Researcher: The target is a PTS EIIB type-1 domain-containing protein from Pasteurellaceae.

Target sequence: MFGLFKKTTKTESNETLPIDPADLLKALGGEGNIEQISSCITRLRAKLKDLSKVDSEALKTLGAAEVVNVSSGVQAIFGPLSADYAQALNKLLTKE

Starting minibinder: PYSEEEIKMILKAFMEWYKNGESDKADDLIEKVVKSRDRRLIRRMIELIIMILKIDGGNKELIFYVMILKKALN

Co-folded model of the target and the binder:
Amino acid sequence: MFGLFKKTTKTESNETLPIDPADLLKALGGEGNIEQISSCITRLRAKLKDLSKVDSEALKTLGAAEVVNVSSGVQAIFGPLSADYAQALNKLLTKE
Amino acid sequence: PYSEEEIKMILKAFMEWYKNGESDKADDLIEKVVKSRDRRLIRRMIELIIMILKIDGGNKELIFYVMILKKALN
Repeated sequence: MFGLFKKTTKTESNETLPIDPADLLKALGGEGNIEQISSCITRLRAKLKDLSKVDSEALKTLGAAEVVNVSSGVQAIFGPLSADYAQALNKLLTKE
Repeated sequence: PYSEEEIKMILKAFMEWYKNGESDKADDLIEKVVKSRDRRLIRRMIELIIMILKIDGGNKELIFYVMILKKALN
């Protein structure tokens, strides 16, 4: 009566981030500008080649409370979502 | 778990790093405090940050810290 072959097709969680990670990539100066993406408890941390390509206002419009310049890059204070954003960016950077 | 003296040193380190513009070190310290699961340390850190916010309101990163630390207590 009910023959359900359940291939657990886990659609990747459709919990969408509030923003598109591609917009984060663009605001950081594009894929070629990024050396490393990491995070801490409240900060998305980006090591970058050229800081002048960073659009800090775009980062703030995307939800960063502050954008902090450091010697080798920028740190965007997205709060608790920072790790999720770092993971999403790293996925984009490693896609073919 | 941390002793009272260790807690005081950790709180002082946070204040000094944050005040002196070493805010990325302060951010790393909050992550360690959360991971410690030491409820006394977490509570004391919340109290310190709330005190800072009363003097220097509008710092959104400090507000994020309080939210994260309170969640770690639950």

Modeller: Every structure and outcome here is predicted, and none rests on measurement.

Researcher: Is binding to the target enhanced by the S23D/K60L candidate?

Modeller: No, predicted binding is diminished. In the starting design, binder Ser23 on helix 2 hydrogen-bonds to target Arg43, and Lys60 on helix 4 rests against target Ala65. Aspartate might seem a good partner for arginine, but the candidate has no reliable pose, so neither mutation can be singled out. The starting design remains the running best.

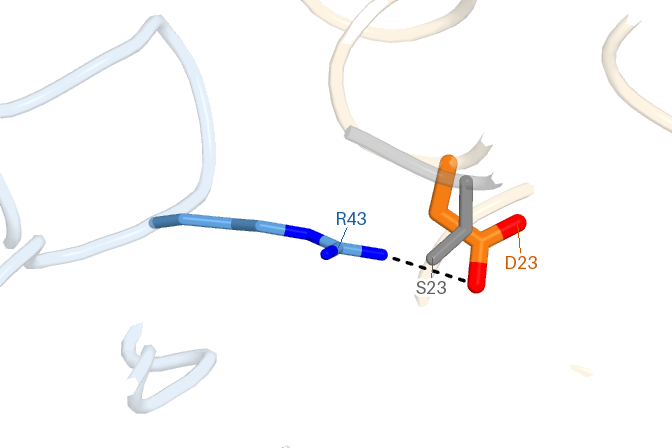
S23D near target Arg43, with the old side chain gray, the new one orange and target residues blue. Here and below, any dashes link polar atoms that lie close in one sampled model; only those that persist from model to model count as bonds in the text.

Researcher: Does the D27S/E31K candidate lose affinity for the target?

Modeller: Yes, affinity is predicted to fall, and the binding mode becomes uncertain. Binder Asp27 hydrogen-bonds to the target's loop backbone at Ile41 and Thr42 and to the Thr42 side chain, and forms a salt bridge with Arg45. Binder Glu31 lies against target Cys40 and Ile41. Serine may be too short for that network, and swapping two acids for serine and lysine probably suits an arginine-bearing surface poorly.

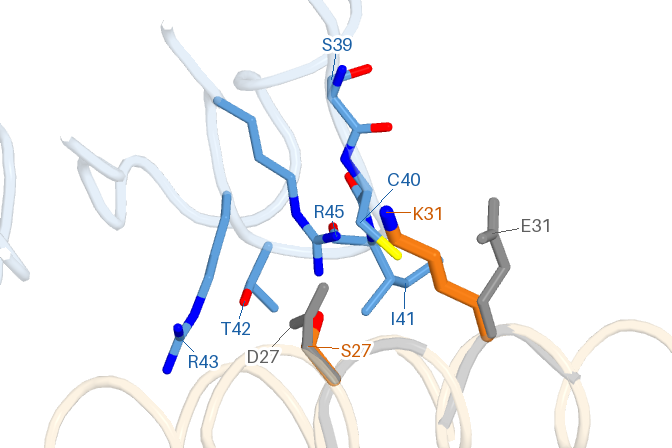
D27S/E31K laid onto the earlier pose, with target Ser39 through Arg43 and Arg45.

Researcher: Evaluate how I30H/Y65I/I68K affects this binder compared with the running best.

Modeller: It probably underperforms the running best. Binder Ile30, Tyr65 and Ile68 surround target Ile41, with Tyr65 also touching Thr42 and Ile68 touching Pro80. No convincing complex emerges. Plausibly, a polar histidine, a charged lysine and the loss of an aromatic ring spoil this hydrophobic cradle.

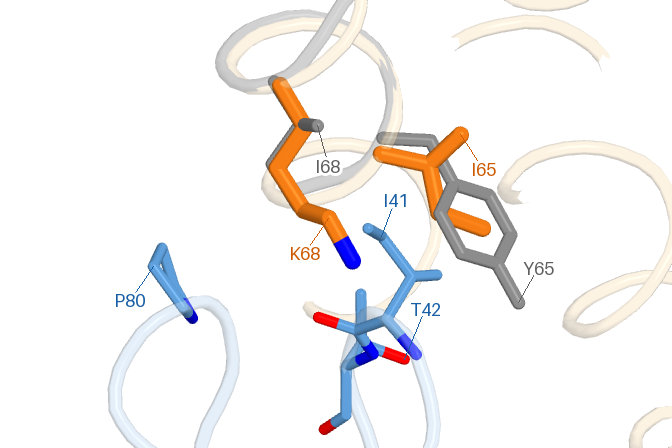
I68K and Y65I laid onto the earlier pose, with target Ile41, Thr42 and Pro80.

Researcher: Does D24Y/E61N/Y65E enhance binding?

Modeller: No, modelled binding is diminished, with no dependable pose. Binder Asp24 has a backbone hydrogen bond to target Arg45. Binder Glu61 forms a salt bridge with target Arg43, hydrogen-bonds to Thr42 and touches Ile77. Asparagine cannot keep that charge pair, and glutamate at 65 would put a charge beside target Ile41. Either could contribute, as could the bulky tyrosine at 24.

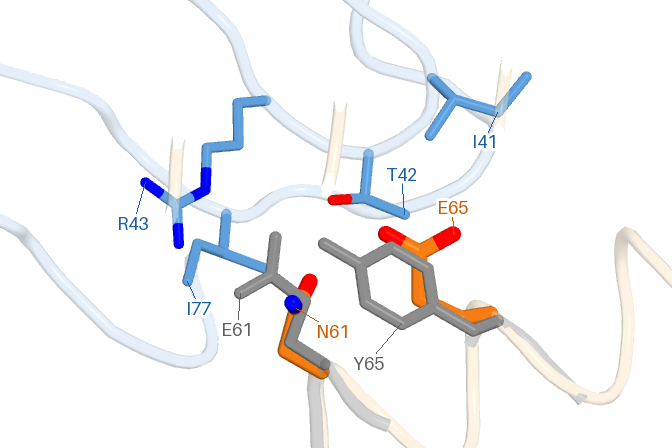
E61N and Y65E laid onto the earlier pose, with target Ile41, Thr42, Arg43 and Ile77.

Researcher: Does the D27E/I30L candidate lose affinity?

Modeller: No, it gains a great deal of predicted affinity and becomes the running best. Binder Glu27 keeps the hydrogen bonds to target Ile41 and Thr42 and adds one to the Arg43 backbone. It gives up the salt bridge to target Arg45, but binder Asp24 now makes one and also hydrogen-bonds to target Gln75. Binder Leu30 covers target Ile41 as isoleucine did. Glutamate's longer reach may fit the loop better, though the two mutations are not separated.

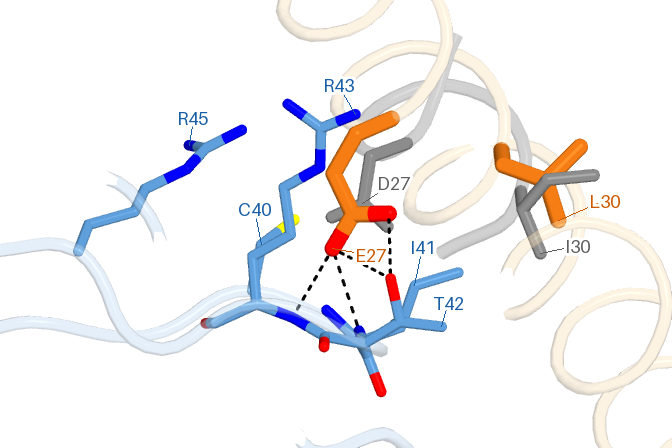
D27E/I30L with target Cys40 through Arg43 and Arg45.

Researcher: How does S23H/E31P compare with the running best?

Modeller: It probably underperforms by a wide margin, and its placement is unresolved. The mutations replace the binder serine that bonds to target Arg43 and the glutamate lying on target Cys40 and Ile41. Proline lacks a backbone amide hydrogen and could distort helix 2, while histidine may crowd the arginine.

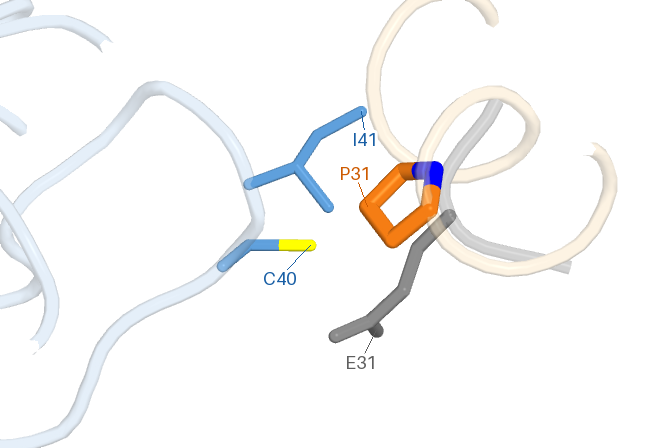
E31P laid onto the earlier pose, with target Cys40 and Ile41.

Researcher: Is binding enhanced by D24P/K60T/Y65E?

Modeller: No, it is predicted to be greatly diminished. Proline cannot reproduce binder Asp24's side-chain links to target Arg45 and Gln75, threonine offers less reach toward target Ala65, and glutamate again replaces the ring beside target Ile41. Without a trustworthy pose, these remain possible causes.

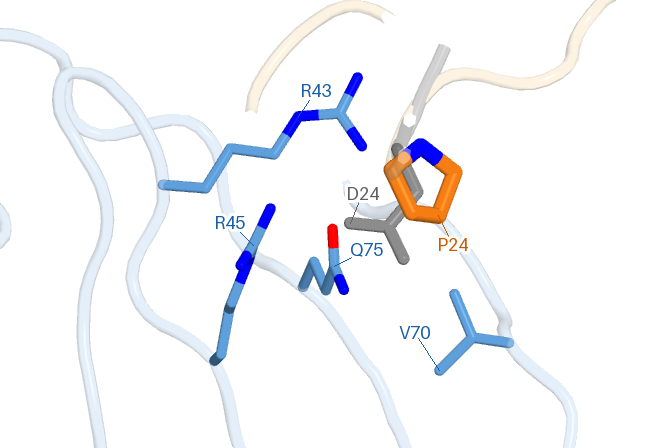
D24P laid onto the earlier pose, with target Arg43, Arg45, Val70 and Gln75.

Researcher: Does S23G/F64Y cost the binder affinity?

Modeller: No, it gains predicted affinity, and both mutations carry forward. Binder Gly23 gives up serine's hydrogen bond and only grazes target Arg43, so that bond appears dispensable. On helix 4, binder Tyr64 lies over target Ile77, Phe78, Gly79 and Pro80 as phenylalanine did, but no longer touches Thr42. Binder Asp24 regains its backbone hydrogen bond to target Arg45. A small repositioning may help, but the contacts do not clearly explain the gain.

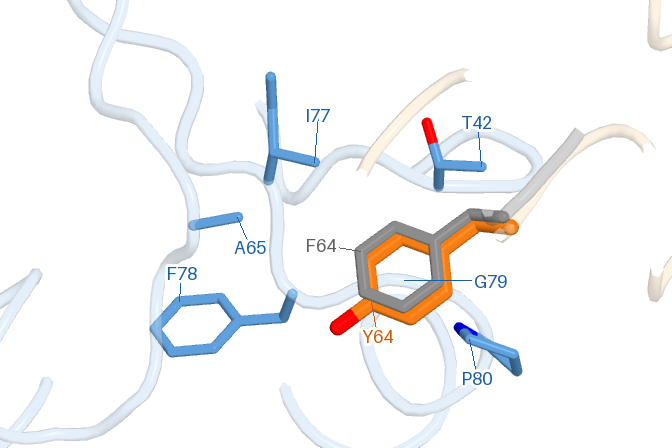
F64Y with target Thr42, Ala65 and Ile77 through Pro80.

Researcher: Evaluate D28E/K60E/E61L against the running best.

Modeller: It probably underperforms heavily, with no settled pose. Binder Asp28 pairs with target Arg45, and glutamate keeps the charge but alters its reach. K60E reverses the charge beside target Ala65. Leucine at 61 could still touch target Ile77, but can neither pair with Arg43 nor hydrogen-bond to Thr42, which is one likely cost.

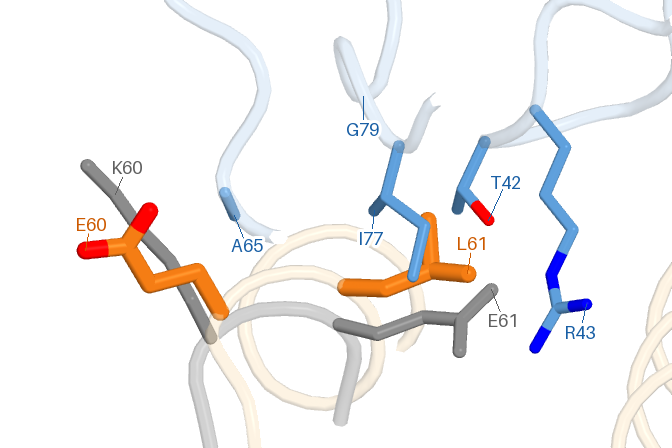
E61L and K60E laid onto the earlier pose, with target Thr42, Arg43, Ala65, Ile77 and Gly79.

Researcher: Is binding enhanced by the G23S/E27N candidate?

Modeller: No, computed binding is sharply diminished, and no pose is well supported. Serine returns beside target Arg43, while a shorter, neutral amide replaces the binder glutamate that grips the backbone of target Ile41, Thr42 and Arg43. Earlier designs accommodate Ser23, so this combination may fail to replace glutamate's hydrogen bonds.

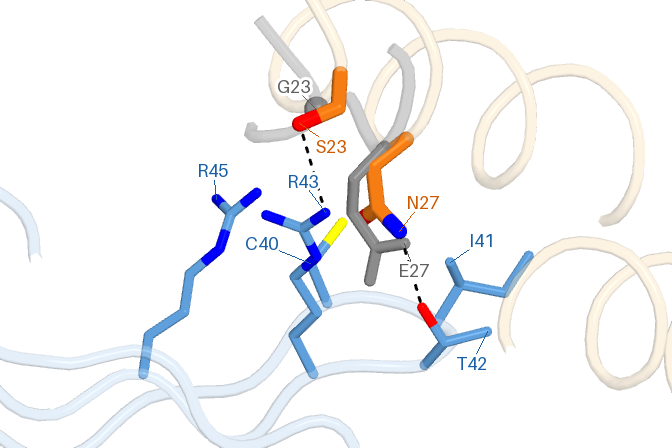
E27N/G23S with target Cys40 through Arg43 and Arg45.

Researcher: Does G23S/E27N/K71R lose affinity?

Modeller: Yes, much of the predicted affinity is lost, and the pose is again uncertain. Binder Lys71 on helix 4 has no persistent contact with the target, and changing it to arginine does not rescue the other two mutations.

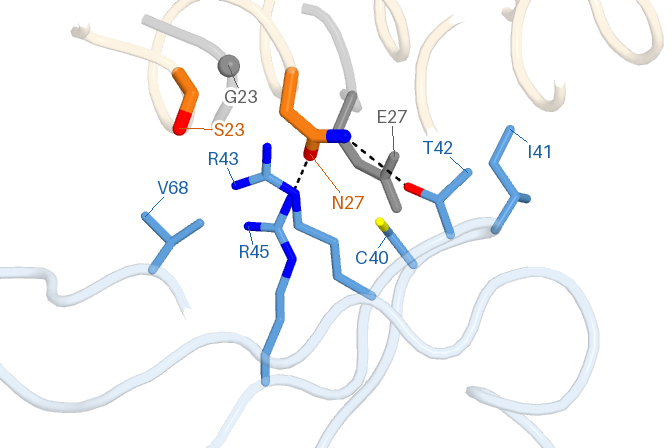
E27N and G23S with target Cys40 through Arg43, Arg45 and Val68.

Researcher: How does E31M/K60R/E61D affect the binder relative to the running best?

Modeller: It probably underperforms by a long way, without a credible pose. Methionine could in principle pack on target Cys40 and Ile41, and the other two mutations preserve charge. However, aspartate at 61 may be too short to reach both target Thr42 and Arg43, and arginine is bulkier beside target Ala65. The cause is not isolated.

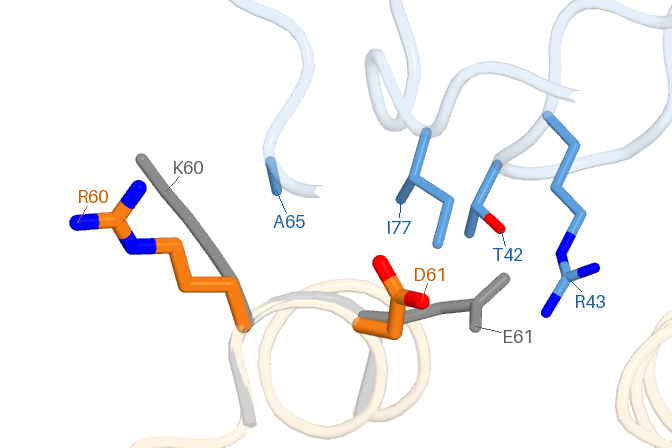
E61D and K60R laid onto the earlier pose, with target Thr42, Arg43, Ala65 and Ile77.

Researcher: Does E31Q/K71R enhance binding?

Modeller: No, predicted binding is essentially unaltered, so the running best stays. Binder Gln31 lies against target Cys40 and Ile41 just as glutamate does, and Arg71, like lysine, makes no lasting contact. This suggests that position 31 contributes through packing and does not need a negative charge.

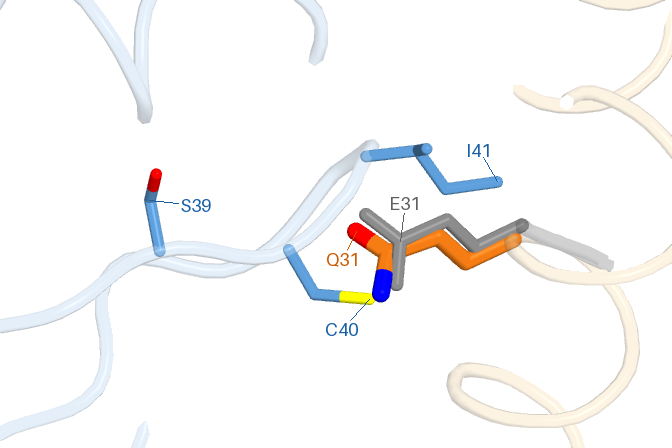
E31Q with target Ser39, Cys40 and Ile41.

Researcher: Does the E61L/Y64Q candidate lose affinity?

Modeller: Yes, the expected loss is large, and the binder finds no reliable position. Leucine again removes binder Glu61's polar links to target Thr42 and Arg43. Glutamine replaces the flat ring covering target Ile77 through Pro80 with a flexible, polar chain. Together they probably undermine helix 4's hold.

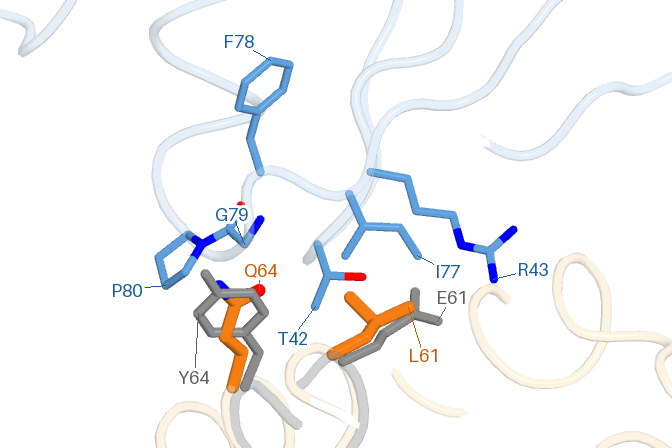
Y64Q/E61L laid onto the earlier pose, with target Thr42, Arg43 and Ile77 through Pro80.

Researcher: Evaluate E27W/L30A against the running best.

Modeller: It probably underperforms severely, and its pose is undetermined. Tryptophan at binder position 27 is bulky and cannot accept hydrogen bonds from the target's loop as glutamate does. Alanine at 30 would leave target Ile41 less covered. Both polar fit and hydrophobic packing may suffer.

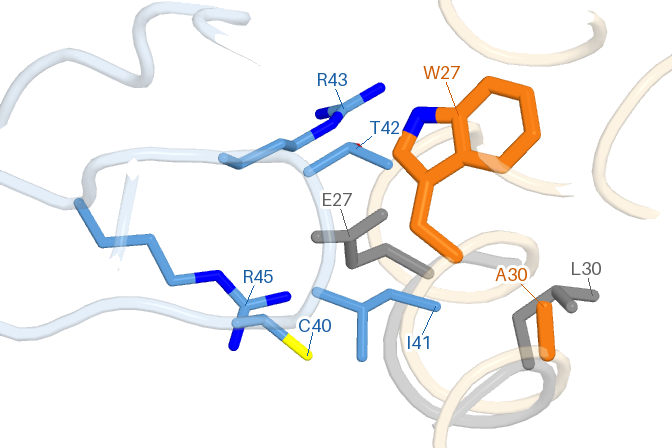
E27W/L30A laid onto the earlier pose, with target Cys40 through Arg43 and Arg45.

Researcher: Is binding enhanced by the Y2A/E27N/Y64W candidate?

Modeller: Yes, predicted binding is enhanced, making this the running best. Binder Trp64 keeps the contacts with target Ile77 through Pro80 and extends to Ala65. Binder Asn27 trades glutamate's backbone bonds for one to target Cys40, keeps a hydrogen bond to Thr42 and adds one to Arg45. Binder position 2, in a loop, has no steady contact before or after.

The larger ring may drive the gain, but no candidate isolates it. Asparagine fares badly alongside Ser23 and Tyr64 and works here alongside Gly23 and Trp64, so its value seems to depend on the rest of the binder.

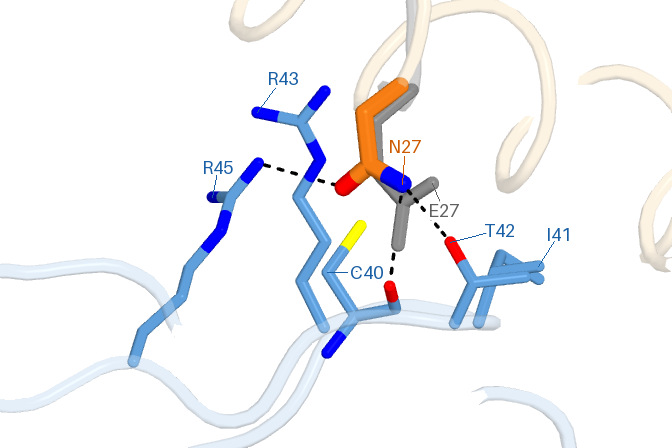
E27N with target Cys40 through Arg43 and Arg45.

Researcher: Does G23L/L30M/E31D lose affinity?

Modeller: Yes, predicted affinity is lost, although the contacts look much the same. Binder Leu23 only brushes target Arg43, Met30 still covers Ile41, and Asp31 still meets Cys40 and Ile41. The shorter aspartate or more flexible methionine may pack less snugly, but the contacts alone do not account for the drop.

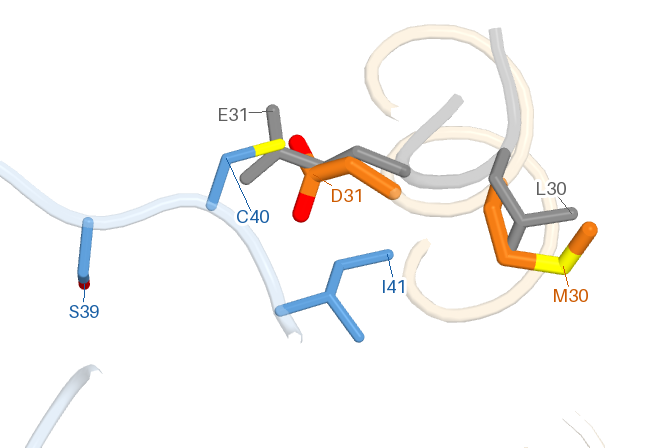
E31D and L30M with target Ser39, Cys40 and Ile41.

Researcher: Which design is best overall?

Modeller: The Y2A/E27N/Y64W candidate, which differs from the start by Y2A/S23G/D27N/I30L/F64W. It is predicted to bind far better than the starting design, with a confidently modelled interface.

Final sequence: PASEEEIKMILKAFMEWYKNGEGDKANDLLEKVVKSRDRRLIRRMIELIIMILKIDGGNKELIWYVMILKKALN

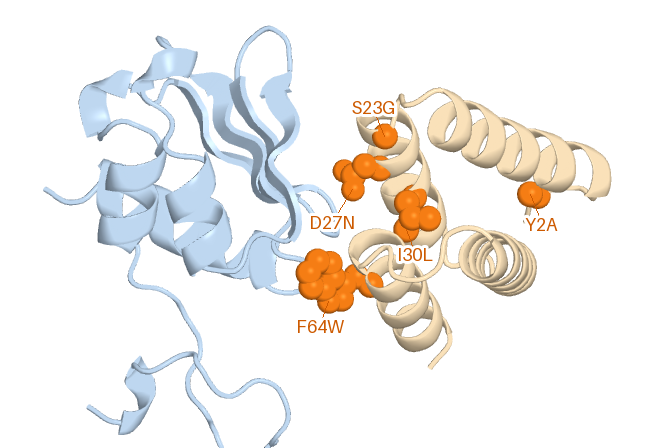
The final complex, with the target pale blue, the binder pale orange and side chains that differ from the start as orange spheres.

Researcher: What does this target want from a binder?

Modeller: The predictions favor two helices gripping the target's stretch from Cys40 to Arg45. On helix 2, binder position 27 suits a compact hydrogen-bonding side chain: glutamate, or asparagine in a compatible setting. Binder Asp28 pairs with target Arg45, and position 31 takes glutamate or glutamine for packing. Binder Leu30, Tyr65 and Ile68 give target Ile41 a hydrophobic cradle.

On helix 4, the predictions favor Glu61 for target Thr42 and Arg43, Lys60 beside target Ala65, and a large aromatic at 64 over target Ile77 through Pro80, with tryptophan in the best design. Glycine suffices at binder position 23, and positions 2 and 71 lie outside the interface.

They disfavor proline in helix 2, serine or tryptophan at 27, charges in the cradle, shortening or neutralizing Glu61, and losing the ring at 64. Because the mutations come in combinations, these preferences are inferences about individual positions.